Refining a nanobody against the helical face of a PTS sugar transporter subunit IIB

A phenylalanine sits on a helix of this target, beside an isoleucine and a methionine, and offers a binder a flat, greasy ring to rest against. Nearby, a loop carries an arginine, so the same site also presents positive charge. The target is the PTS sugar transporter subunit IIB from an Elusimicrobiota bacterium, and the binder is a nanobody. Every structure described here, and every rise, fall or absence of change in binding, is a computed estimate, not a measurement.

Target sequence: MIIFRVDDRLIHGQVVENWLAAFSINHIVVSSRAVVSDDMRKNIMKFSVPDGVLLDFIDPPDLSKFIFDNKKNYLVLFESLEDVFLSVESGVRIERLNLGGIHYAKGRNFSMGRVVFLSEAERNILKKLIDAGIDVYMQSIPQEASVKLRCDI

Starting binder sequence: QVQLVESGGGSVQAGGSLRLSCAASGSTSSIKFMGWFRQAPGKEREGVAALYTADGSAYYADSVKGRFTVSLDNAKNTVYLQMNSLKPEDTALYYCAALVVLYFAGPLASWFDYWGQGTQVTVSA

Predicted complex (target, then binder):
């Protein structure tokens, strides 16, 4: 089983306490161009992961080459919608995409909820992903009701 | 509470060396990582080096690997940053930081709970 999630904070308490437990995740794949090039973030981030959970870092263009084991439950974390788009362009097939969090920052003027703020460029990427048939839904933790996104937003 | 005091900043010519010190006091047994960060004018604060206090494992930014070394003196609760082969682009305000809580959200700097006041390092061409 593979869950694809966008979360600009990547691995944090809600991921560890809620998402890993709810889906019995035993392997996290962080697919972020910024993280892959930052050894300090990679090496210290390993301490955020519980014992018995594997952690890999894969550049988004290379994610399509990663071999998923059928016996494992994966959480694939993207830092941004741009990272998702690079992966999809490079051949990753995503059926469902969780928008977990894209927090406010300068230039992210389009609010879609309490934890999703988009720039114009990010909104355009999101529309392309939805138009491509990806089921995009907002859900911060598994216990919340999910909100499915549509092309007109 | 953790207090951090940096020292050892100064001016050097390119190719020179400096050694920064950061003395920790207070609830120091709770510290999981000691880190060094730097901020040049007009730039974001960036991680330079970090050390896991339990086993002394050290981690470095790519831009300083092979030139900088972080080390810990447990008896003095003091972390050091030995900076060799300094370049003008190493010019920045250097901060010592301590990570106590192992919840890693956001950019690397936001993971650190306590910060020193900073010490200036200036490298002239």

Residues are numbered sequentially along each chain. In the starting model, the binder's Phe33 (CDR1) lay against the target's Ile44 and Phe47, and Tyr52 (CDR2) also met Phe47. Tyr59 (CDR2) covered the target's Asn43. From CDR3, Tyr103 reached Gly13, Phe104 met Ile44, Phe47 and Ser48, Ala105 touched Arg9, Leu108 covered Met40, and Trp111 lay on Ile44 and Met45. In the framework, Lys65 formed a salt bridge with the target's Asp39, while Asp62 placed a like charge near it. Each variant below was compared with the working design, meaning the best one so far.

1. The variant with alanine 50 to glutamine, tyrosine 59 to serine and leucine 108 to methionine was predicted to engage the target far less strongly than the working design, which stayed unchanged. Ala50 had only brushed the target's Met40 and Ile44, Tyr59 had covered Asn43, and Leu108 had rested on Met40. The model could not place the new side chains reliably, so their contacts are unknown. One possible reason is that serine was too small to replace the tyrosine ring over Asn43.

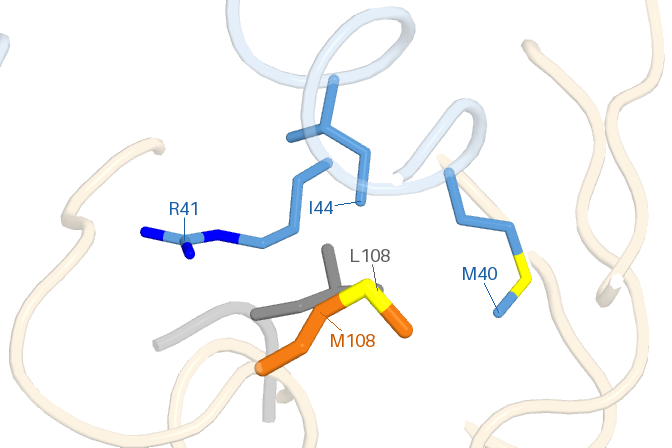
Leucine 108 to methionine, with the old side chain in gray, the new one in orange, and the target's Met40, Arg41 and Ile44 in blue. Only one of the repeated predictions is pictured each time, with dashes for its possible hydrogen bonds; the text goes by what most predictions agree on, which may be fewer bonds.

2. In this binder, phenylalanine 33 to leucine together with alanine 105 to tyrosine was predicted to reduce binding greatly, and neither substitution was kept. Phe33 had lain on the target's Ile44 and Phe47, and Ala105 on Arg9. No trustworthy placement emerged for either replacement. Leucine is greasy but has no aromatic ring, which may have suited Phe47 less well; the pair was tested together, so the blame cannot be divided.

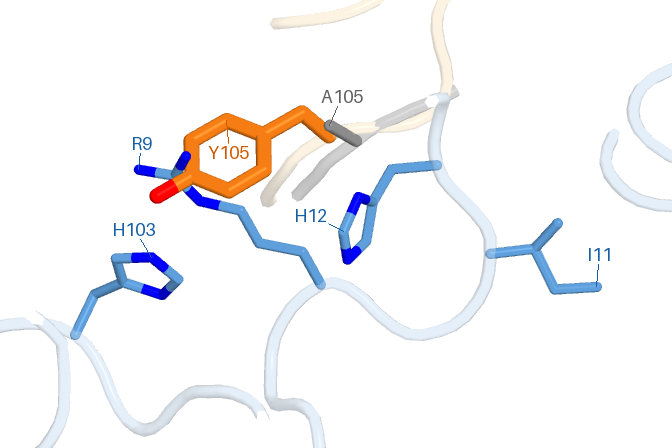
Alanine 105 to tyrosine, with the variant laid onto the earlier design's pose and the target's Arg9, Ile11, His12 and His103 drawn.

3. With alanine 50 to glutamate, tyrosine 59 to histidine and phenylalanine 104 to tyrosine in place, the target was predicted to be engaged worse than by the working design, which was retained. Phe104 had been buried against the target's Ile44, Phe47 and Ser48, while Ala50 sat at the edge of Met40 and Ile44. The new contacts could not be modelled with confidence. Glutamate would have brought a negative charge to a mostly greasy patch, a plausible but unproven cause.

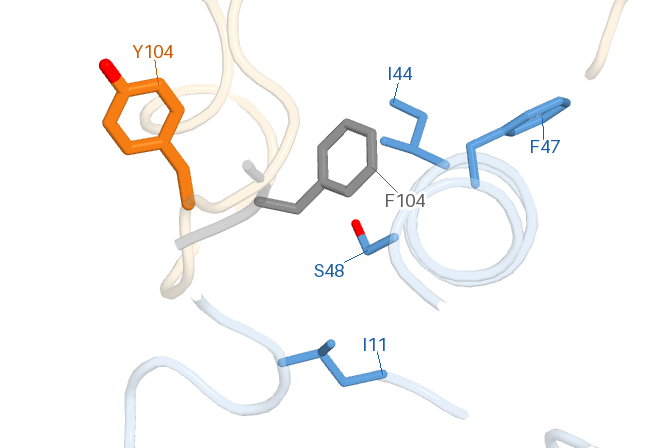
Phenylalanine 104 to tyrosine, with the target's Ile11, Ile44, Phe47 and Ser48 drawn.

4. Threonine 28 to isoleucine, leucine 102 to phenylalanine and proline 107 to glycine appeared, by prediction, highly beneficial to binding, and all three were carried forward. Leu102 had made no steady contact; Phe102 lay on the target's Phe47 and Ser48. Ile28 still touched nothing steadily, and Gly107 only grazed Arg41. Elsewhere, Tyr59 gained Phe47, Tyr103 gained Arg9, and Phe104 exchanged Ile44 for Ile11. The added aromatic surface at 102 may have helped, although the three substitutions were never separated.

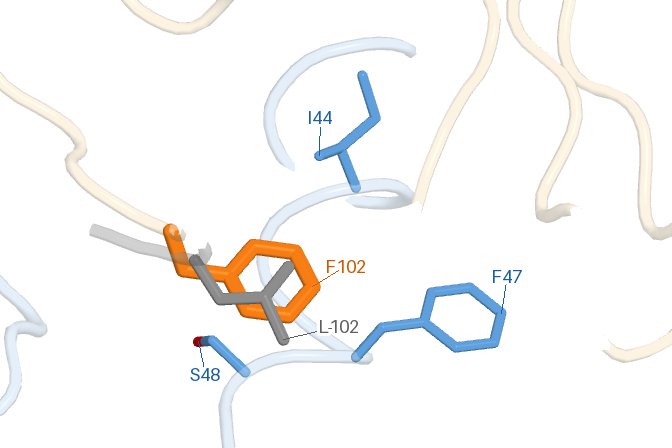
Leucine 102 to phenylalanine, with the old binder laid onto the new pose and the target's Ile44, Phe47 and Ser48 drawn.

5. Curator note: with tyrosine 59 to tryptophan and leucine 108 to glycine in place, the binder was predicted to bind the target far worse, so the working design stood. Trp59 met the target's Asp39, Met40 and Asn43 but gave up Phe47. Gly108 merely grazed Asp38, where Leu108 had covered Met40 and Arg41. Trp111 also lost Met45. New contacts did appear, including a hydrogen bond from the backbone of Phe104 to Arg41. Glycine's lack of a side chain may have left a gap that these did not offset.

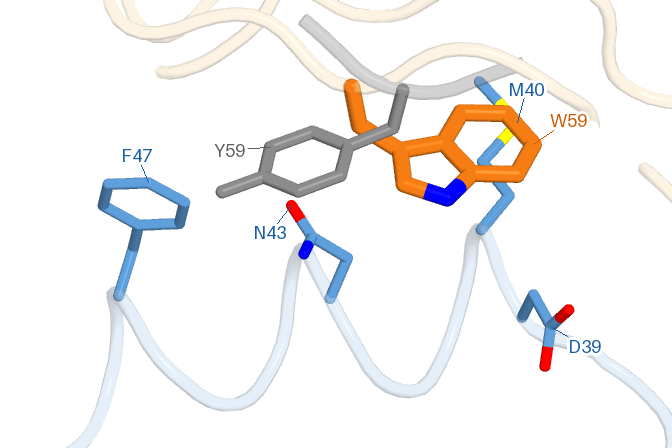
Tyrosine 59 to tryptophan, with the target's Asp39, Met40, Asn43 and Phe47 drawn.

6. The predicted consequence of tyrosine 52 to arginine, phenylalanine 102 to proline and tryptophan 111 to tyrosine was greatly weakened binding, and none was adopted. Arg52 still lay on the target's Phe47, but Pro102 lost that residue and only skimmed Ser48. Tyr111 kept Ile44 and Met45 while losing Arg41, and Tyr59 also left Phe47. The smaller, non-aromatic proline probably covered less of the greasy surface, though its share of the loss is unknown.

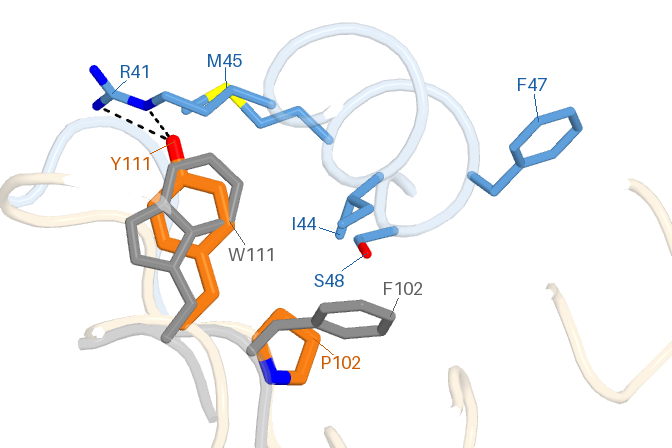
Tryptophan 111 to tyrosine and phenylalanine 102 to proline, with the target's Arg41, Ile44, Met45, Phe47 and Ser48 drawn.

7. The variant with serine 57 to asparagine and phenylalanine 102 to isoleucine was predicted to engage the target far less strongly than the working design, which remained in place. Ser57 had been only a marginal neighbor of the target's Phe47, whereas Phe102 had rested on Phe47 and Ser48. The replacements had no dependable modelled position. Isoleucine kept the greasy character but not the ring, so a lost aromatic contact is one reasonable inference.

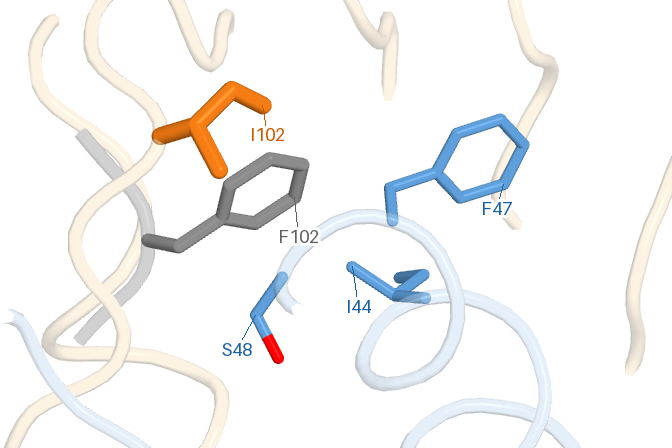
Phenylalanine 102 to isoleucine, with the target's Ile44, Phe47 and Ser48 drawn.

8. In this binder, tyrosine 103 to tryptophan, leucine 108 to tyrosine and tryptophan 111 to tyrosine were together predicted to reduce binding greatly, and all were dropped. Tyr103 had made a hydrogen bond to the target's Arg9 and lain against it. Leu108 had covered Met40 and Arg41, and Trp111 had spanned Arg41, Ile44 and Met45. The model gave no firm view of the new contacts. With three large side chains exchanged at once, a poorer fit is possible, but no single culprit can be named.

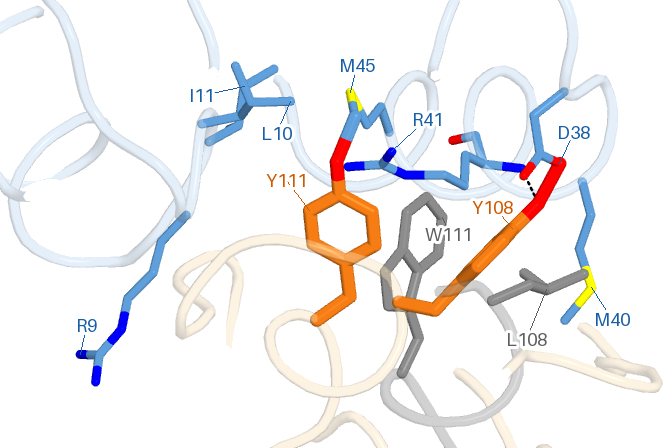
Leucine 108 to tyrosine and tryptophan 111 to tyrosine, with the target's Arg9, Leu10, Ile11, Asp38, Met40, Arg41 and Met45 drawn.

9. With tyrosine 52 to tryptophan, tyrosine 103 to aspartate and phenylalanine 104 to methionine in place, the target was predicted to be engaged worse than by the working design, which was kept. Trp52 still lay on the target's Phe47, Asp103 formed a salt bridge with Arg9, and Met104 held the same neighbors as Phe104: Ile11, Met45 and Ser48. These contacts do not explain the decline. They do show that a new salt bridge is no guarantee of a better prediction.

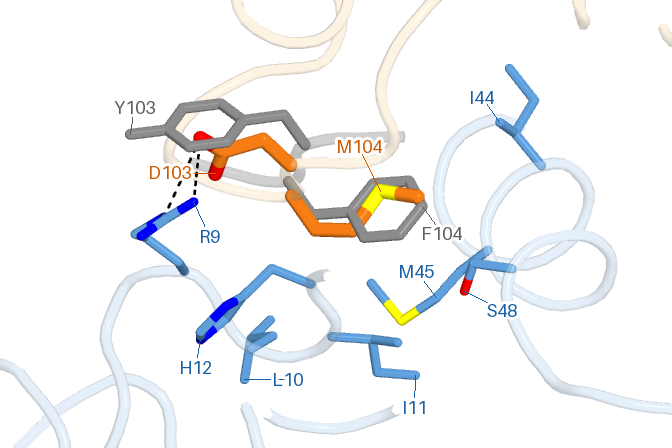
Phenylalanine 104 to methionine and tyrosine 103 to aspartate, with the target's Arg9, Leu10, Ile11, His12, Ile44, Met45 and Ser48 drawn.

10. Tyrosine 52 to valine, phenylalanine 102 to leucine and glycine 106 to leucine appeared, by prediction, strongly detrimental to binding, and the working design did not change. Tyr52 and Phe102 had both rested on the target's Phe47, and Gly106 had just reached Arg41. None of the new side chains could be placed dependably. Two aromatic rings facing Phe47 were removed together, which may account for much of the loss.

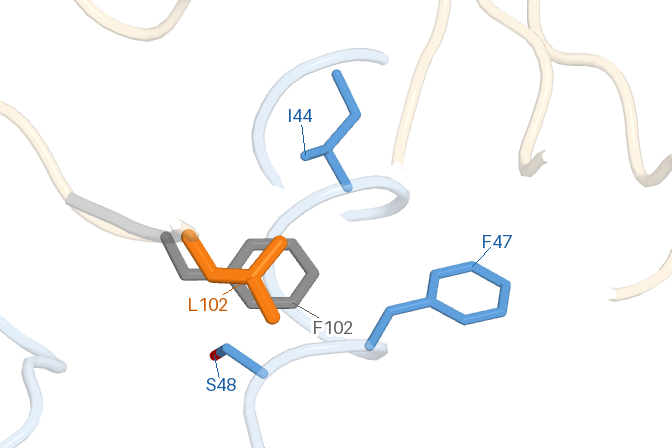
Phenylalanine 102 to leucine, with the variant laid onto the earlier design's pose and the target's Ile44, Phe47 and Ser48 drawn.

11. Curator note: with phenylalanine 33 to leucine, leucine 99 to proline and tyrosine 103 to leucine in place, the binder was predicted to bind the target far worse, and the substitutions were discarded. Phe33 had covered the target's Ile44 and Phe47, Leu99 had lightly touched Ile44, and Tyr103 had bonded to Arg9. The variant's own contacts remained unresolved. Leucine at 103 cannot form a side-chain hydrogen bond, a likely cost there, but the other two changes could have mattered as much.

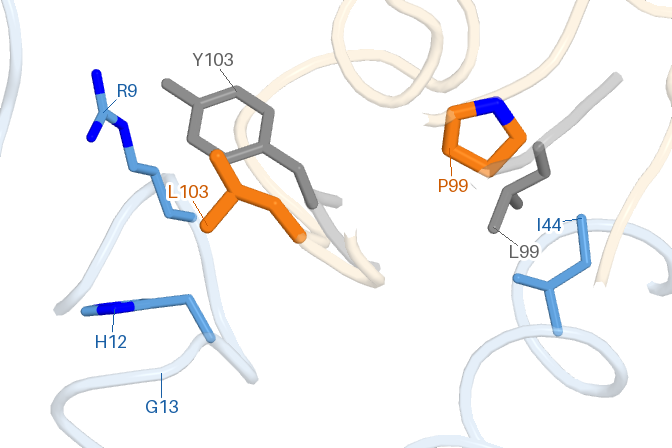
Tyrosine 103 to leucine and leucine 99 to proline, with the target's Arg9, His12, Gly13 and Ile44 drawn.

12. The predicted consequence of phenylalanine 33 to tyrosine, tyrosine 59 to isoleucine and phenylalanine 104 to methionine was greatly weakened binding, so the working design continued unaltered. Phe33 had met the target's Ile44 and Phe47, Tyr59 had met Asn43 and Phe47, and Phe104 had met Ile11, Met45 and Ser48. Where the replacements settled was uncertain. Tyrosine 33 would have kept the ring but added a polar group in a greasy setting, which may have been unfavorable.

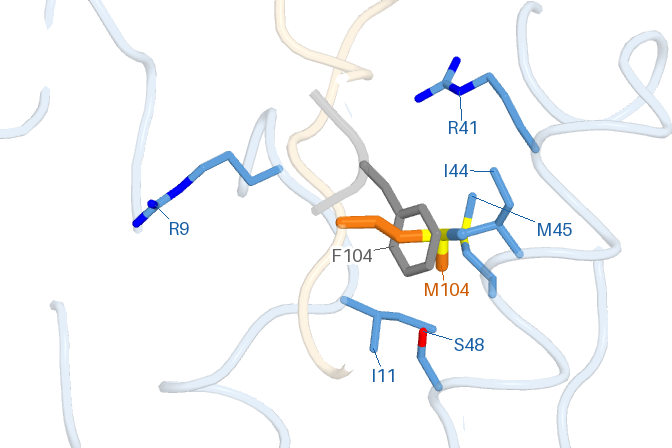
Phenylalanine 104 to methionine, with the target's Arg9, Ile11, Arg41, Ile44, Met45 and Ser48 drawn.

13. The variant with tyrosine 52 to glycine and glycine 107 to valine was predicted to engage the target far less strongly than the working design, which was left as it was. Gly52 no longer held the target's Phe47. Asp55 moved onto that ring instead, and Val107 grazed Arg41 much as Gly107 had. Since the contact at 107 hardly changed, the missing aromatic side chain at 52 is the likelier cause, though the test did not isolate it.

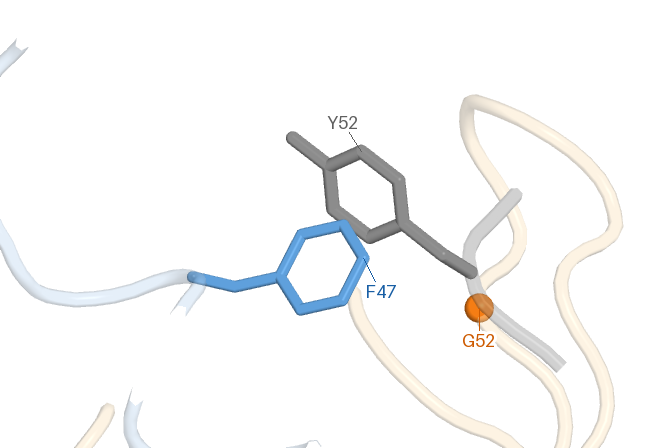
Tyrosine 52 to glycine, with the target's Phe47 drawn.

14. In this binder, tyrosine 103 to serine together with serine 110 to aspartate was predicted to boost binding, and both substitutions joined the working design. Ser103 gave up the hydrogen bond to the target's Arg9 and only skimmed Arg9, Ile11 and His12. In its place, the backbone of Phe104 formed a hydrogen bond with the backbone of Arg9. Asp110 made no steady contact, as before. The smaller serine may have allowed a closer approach, but the contribution of Asp110 is unknown.

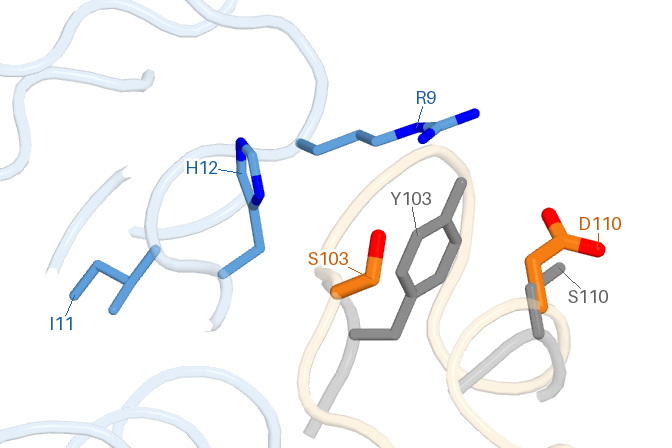
Tyrosine 103 to serine and serine 110 to aspartate, with the target's Arg9, Ile11 and His12 drawn.

15. With tyrosine 52 to arginine and phenylalanine 102 to glycine in place, the target was predicted to be engaged far worse than by the working design, which held its position. Neither new residue kept a steady contact, whereas Tyr52 had met the target's Phe47 and Phe102 had met Phe47 and Ser48. Ala50 also lost Ile44, and the backbone bond between Phe104 and Arg9 disappeared. Losing both rings probably loosened the grip on Phe47.

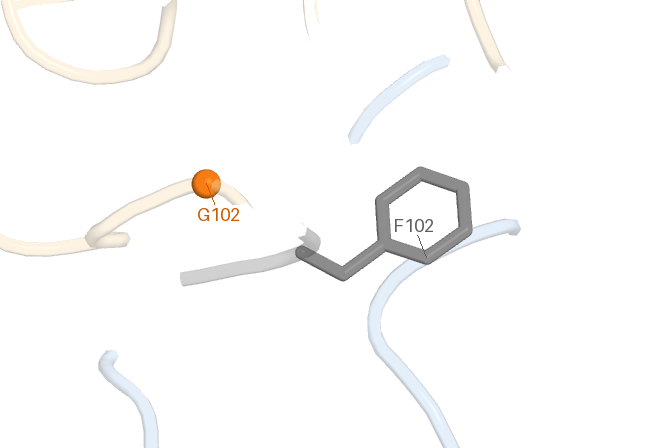
Phenylalanine 102 to glycine, with the old binder laid onto the new pose and no target residue close enough to be drawn.

16. Serine 103 to threonine, phenylalanine 104 to lysine and tryptophan 111 to tyrosine appeared, by prediction, strongly detrimental to binding, and none was retained. Lys104 lost the target's Ile11, Met45 and Ser48 along with the backbone bond to Arg9. Tyr111 kept only Ile44, and Ala105 lost Arg9. Thr103 brushed His12 and Gly13. Lys65 did regain its salt bridge with Asp39. A charged lysine was probably a poor substitute for phenylalanine in greasy surroundings.

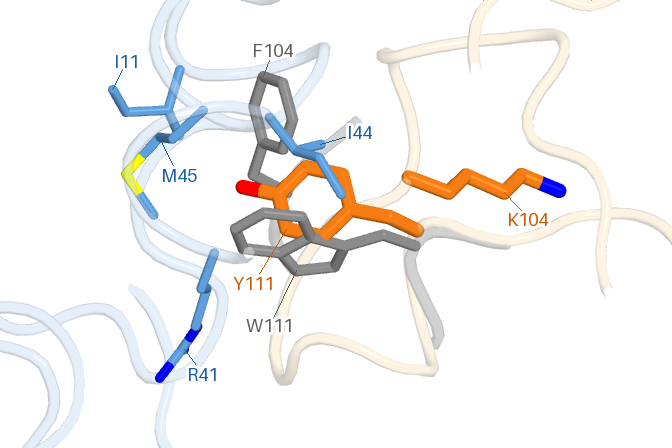
Phenylalanine 104 to lysine and tryptophan 111 to tyrosine, with the old binder laid onto the new pose and the target's Ile11, Arg41, Ile44 and Met45 drawn.

17. Curator note: with tyrosine 52 to tryptophan, alanine 105 to glycine and glycine 107 to aspartate in place, the binder was predicted to bind the target better, and all three were adopted. Trp52 still lay on the target's Phe47. Gly105 exchanged its contact with Arg9 for a light touch on Asp8 and Arg9, and Asp107 stayed at the margin of Arg41. Tryptophan's larger aromatic surface may have suited Phe47, but the contacts changed little and do not settle which substitution mattered.

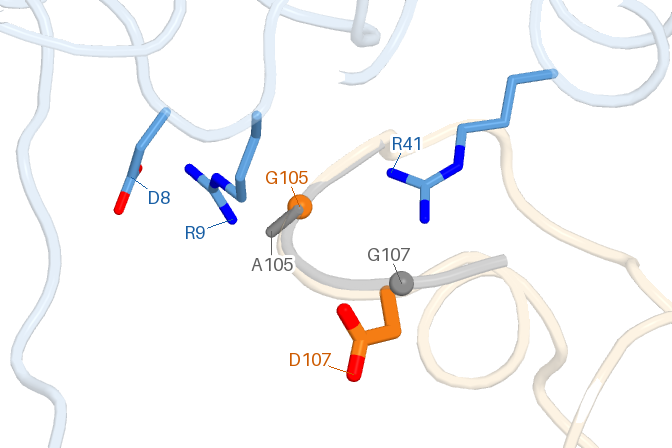
Alanine 105 to glycine and glycine 107 to aspartate, with the target's Asp8, Arg9 and Arg41 drawn.

This last variant was the best design overall, predicted to bind far better than the starting binder. It differed from the start by Ile28, Trp52, Phe102, Ser103, Gly105, Asp107 and Asp110.

Final binder sequence: QVQLVESGGGSVQAGGSLRLSCAASGSISSIKFMGWFRQAPGKEREGVAALWTADGSAYYADSVKGRFTVSLDNAKNTVYLQMNSLKPEDTALYYCAALVVFSFGGDLADWFDYWGQGTQVTVSA

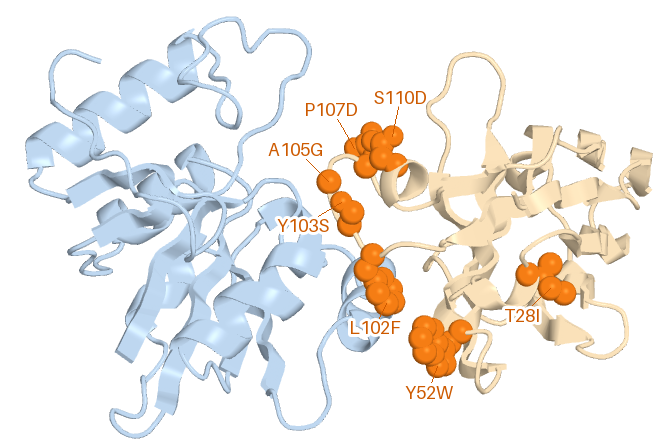
The whole final complex, with the target in pale blue, the binder in pale orange, and the side chains that differ from the start shown as orange spheres.

What this target wants from a binder

The predictions favored aromatic side chains around the target's Phe47. At position 52, tyrosine and then tryptophan served, while variants carrying arginine, valine or glycine fell well behind. Tryptophan also appeared in one losing combination, so its benefit depended on its companions or was masked by them. At 102, phenylalanine was favored; proline, isoleucine, leucine and glycine all appeared in much weaker variants. Phe33 covered Ile44 and Phe47, and neither leucine nor tyrosine was part of an improvement there.

Beside that ring, Phe104 served Leu10, Ile11, Met45 and Ser48 in the final model, and its backbone bonded with that of Arg9. Tyrosine, methionine and lysine at 104 all came with losses. Trp111 spanned Arg41, Ile44 and Met45, and each variant with tyrosine there fared much worse. Leu108 suited Met40 and Arg41 better, by prediction, than methionine, glycine or tyrosine in the combinations tried. Tyr59, over Asn43 and Phe47, was likewise never replaced with success.

Near Arg9, a small residue was favored at 103: serine improved on tyrosine, while tryptophan, leucine, aspartate and threonine all sat in losing variants. Glycine was acceptable at 105 and aspartate at 107, though neither was tested alone. What the predictions advise against is placing charge or polarity in the greasy patch, trading its rings for small or non-aromatic side chains, and trusting one added salt bridge to make up the difference. Asp62, which faces the like charge of Asp39, was never varied and remains an open question. Because nearly every lesson rests on substitutions made together, single changes would be the clearest next test.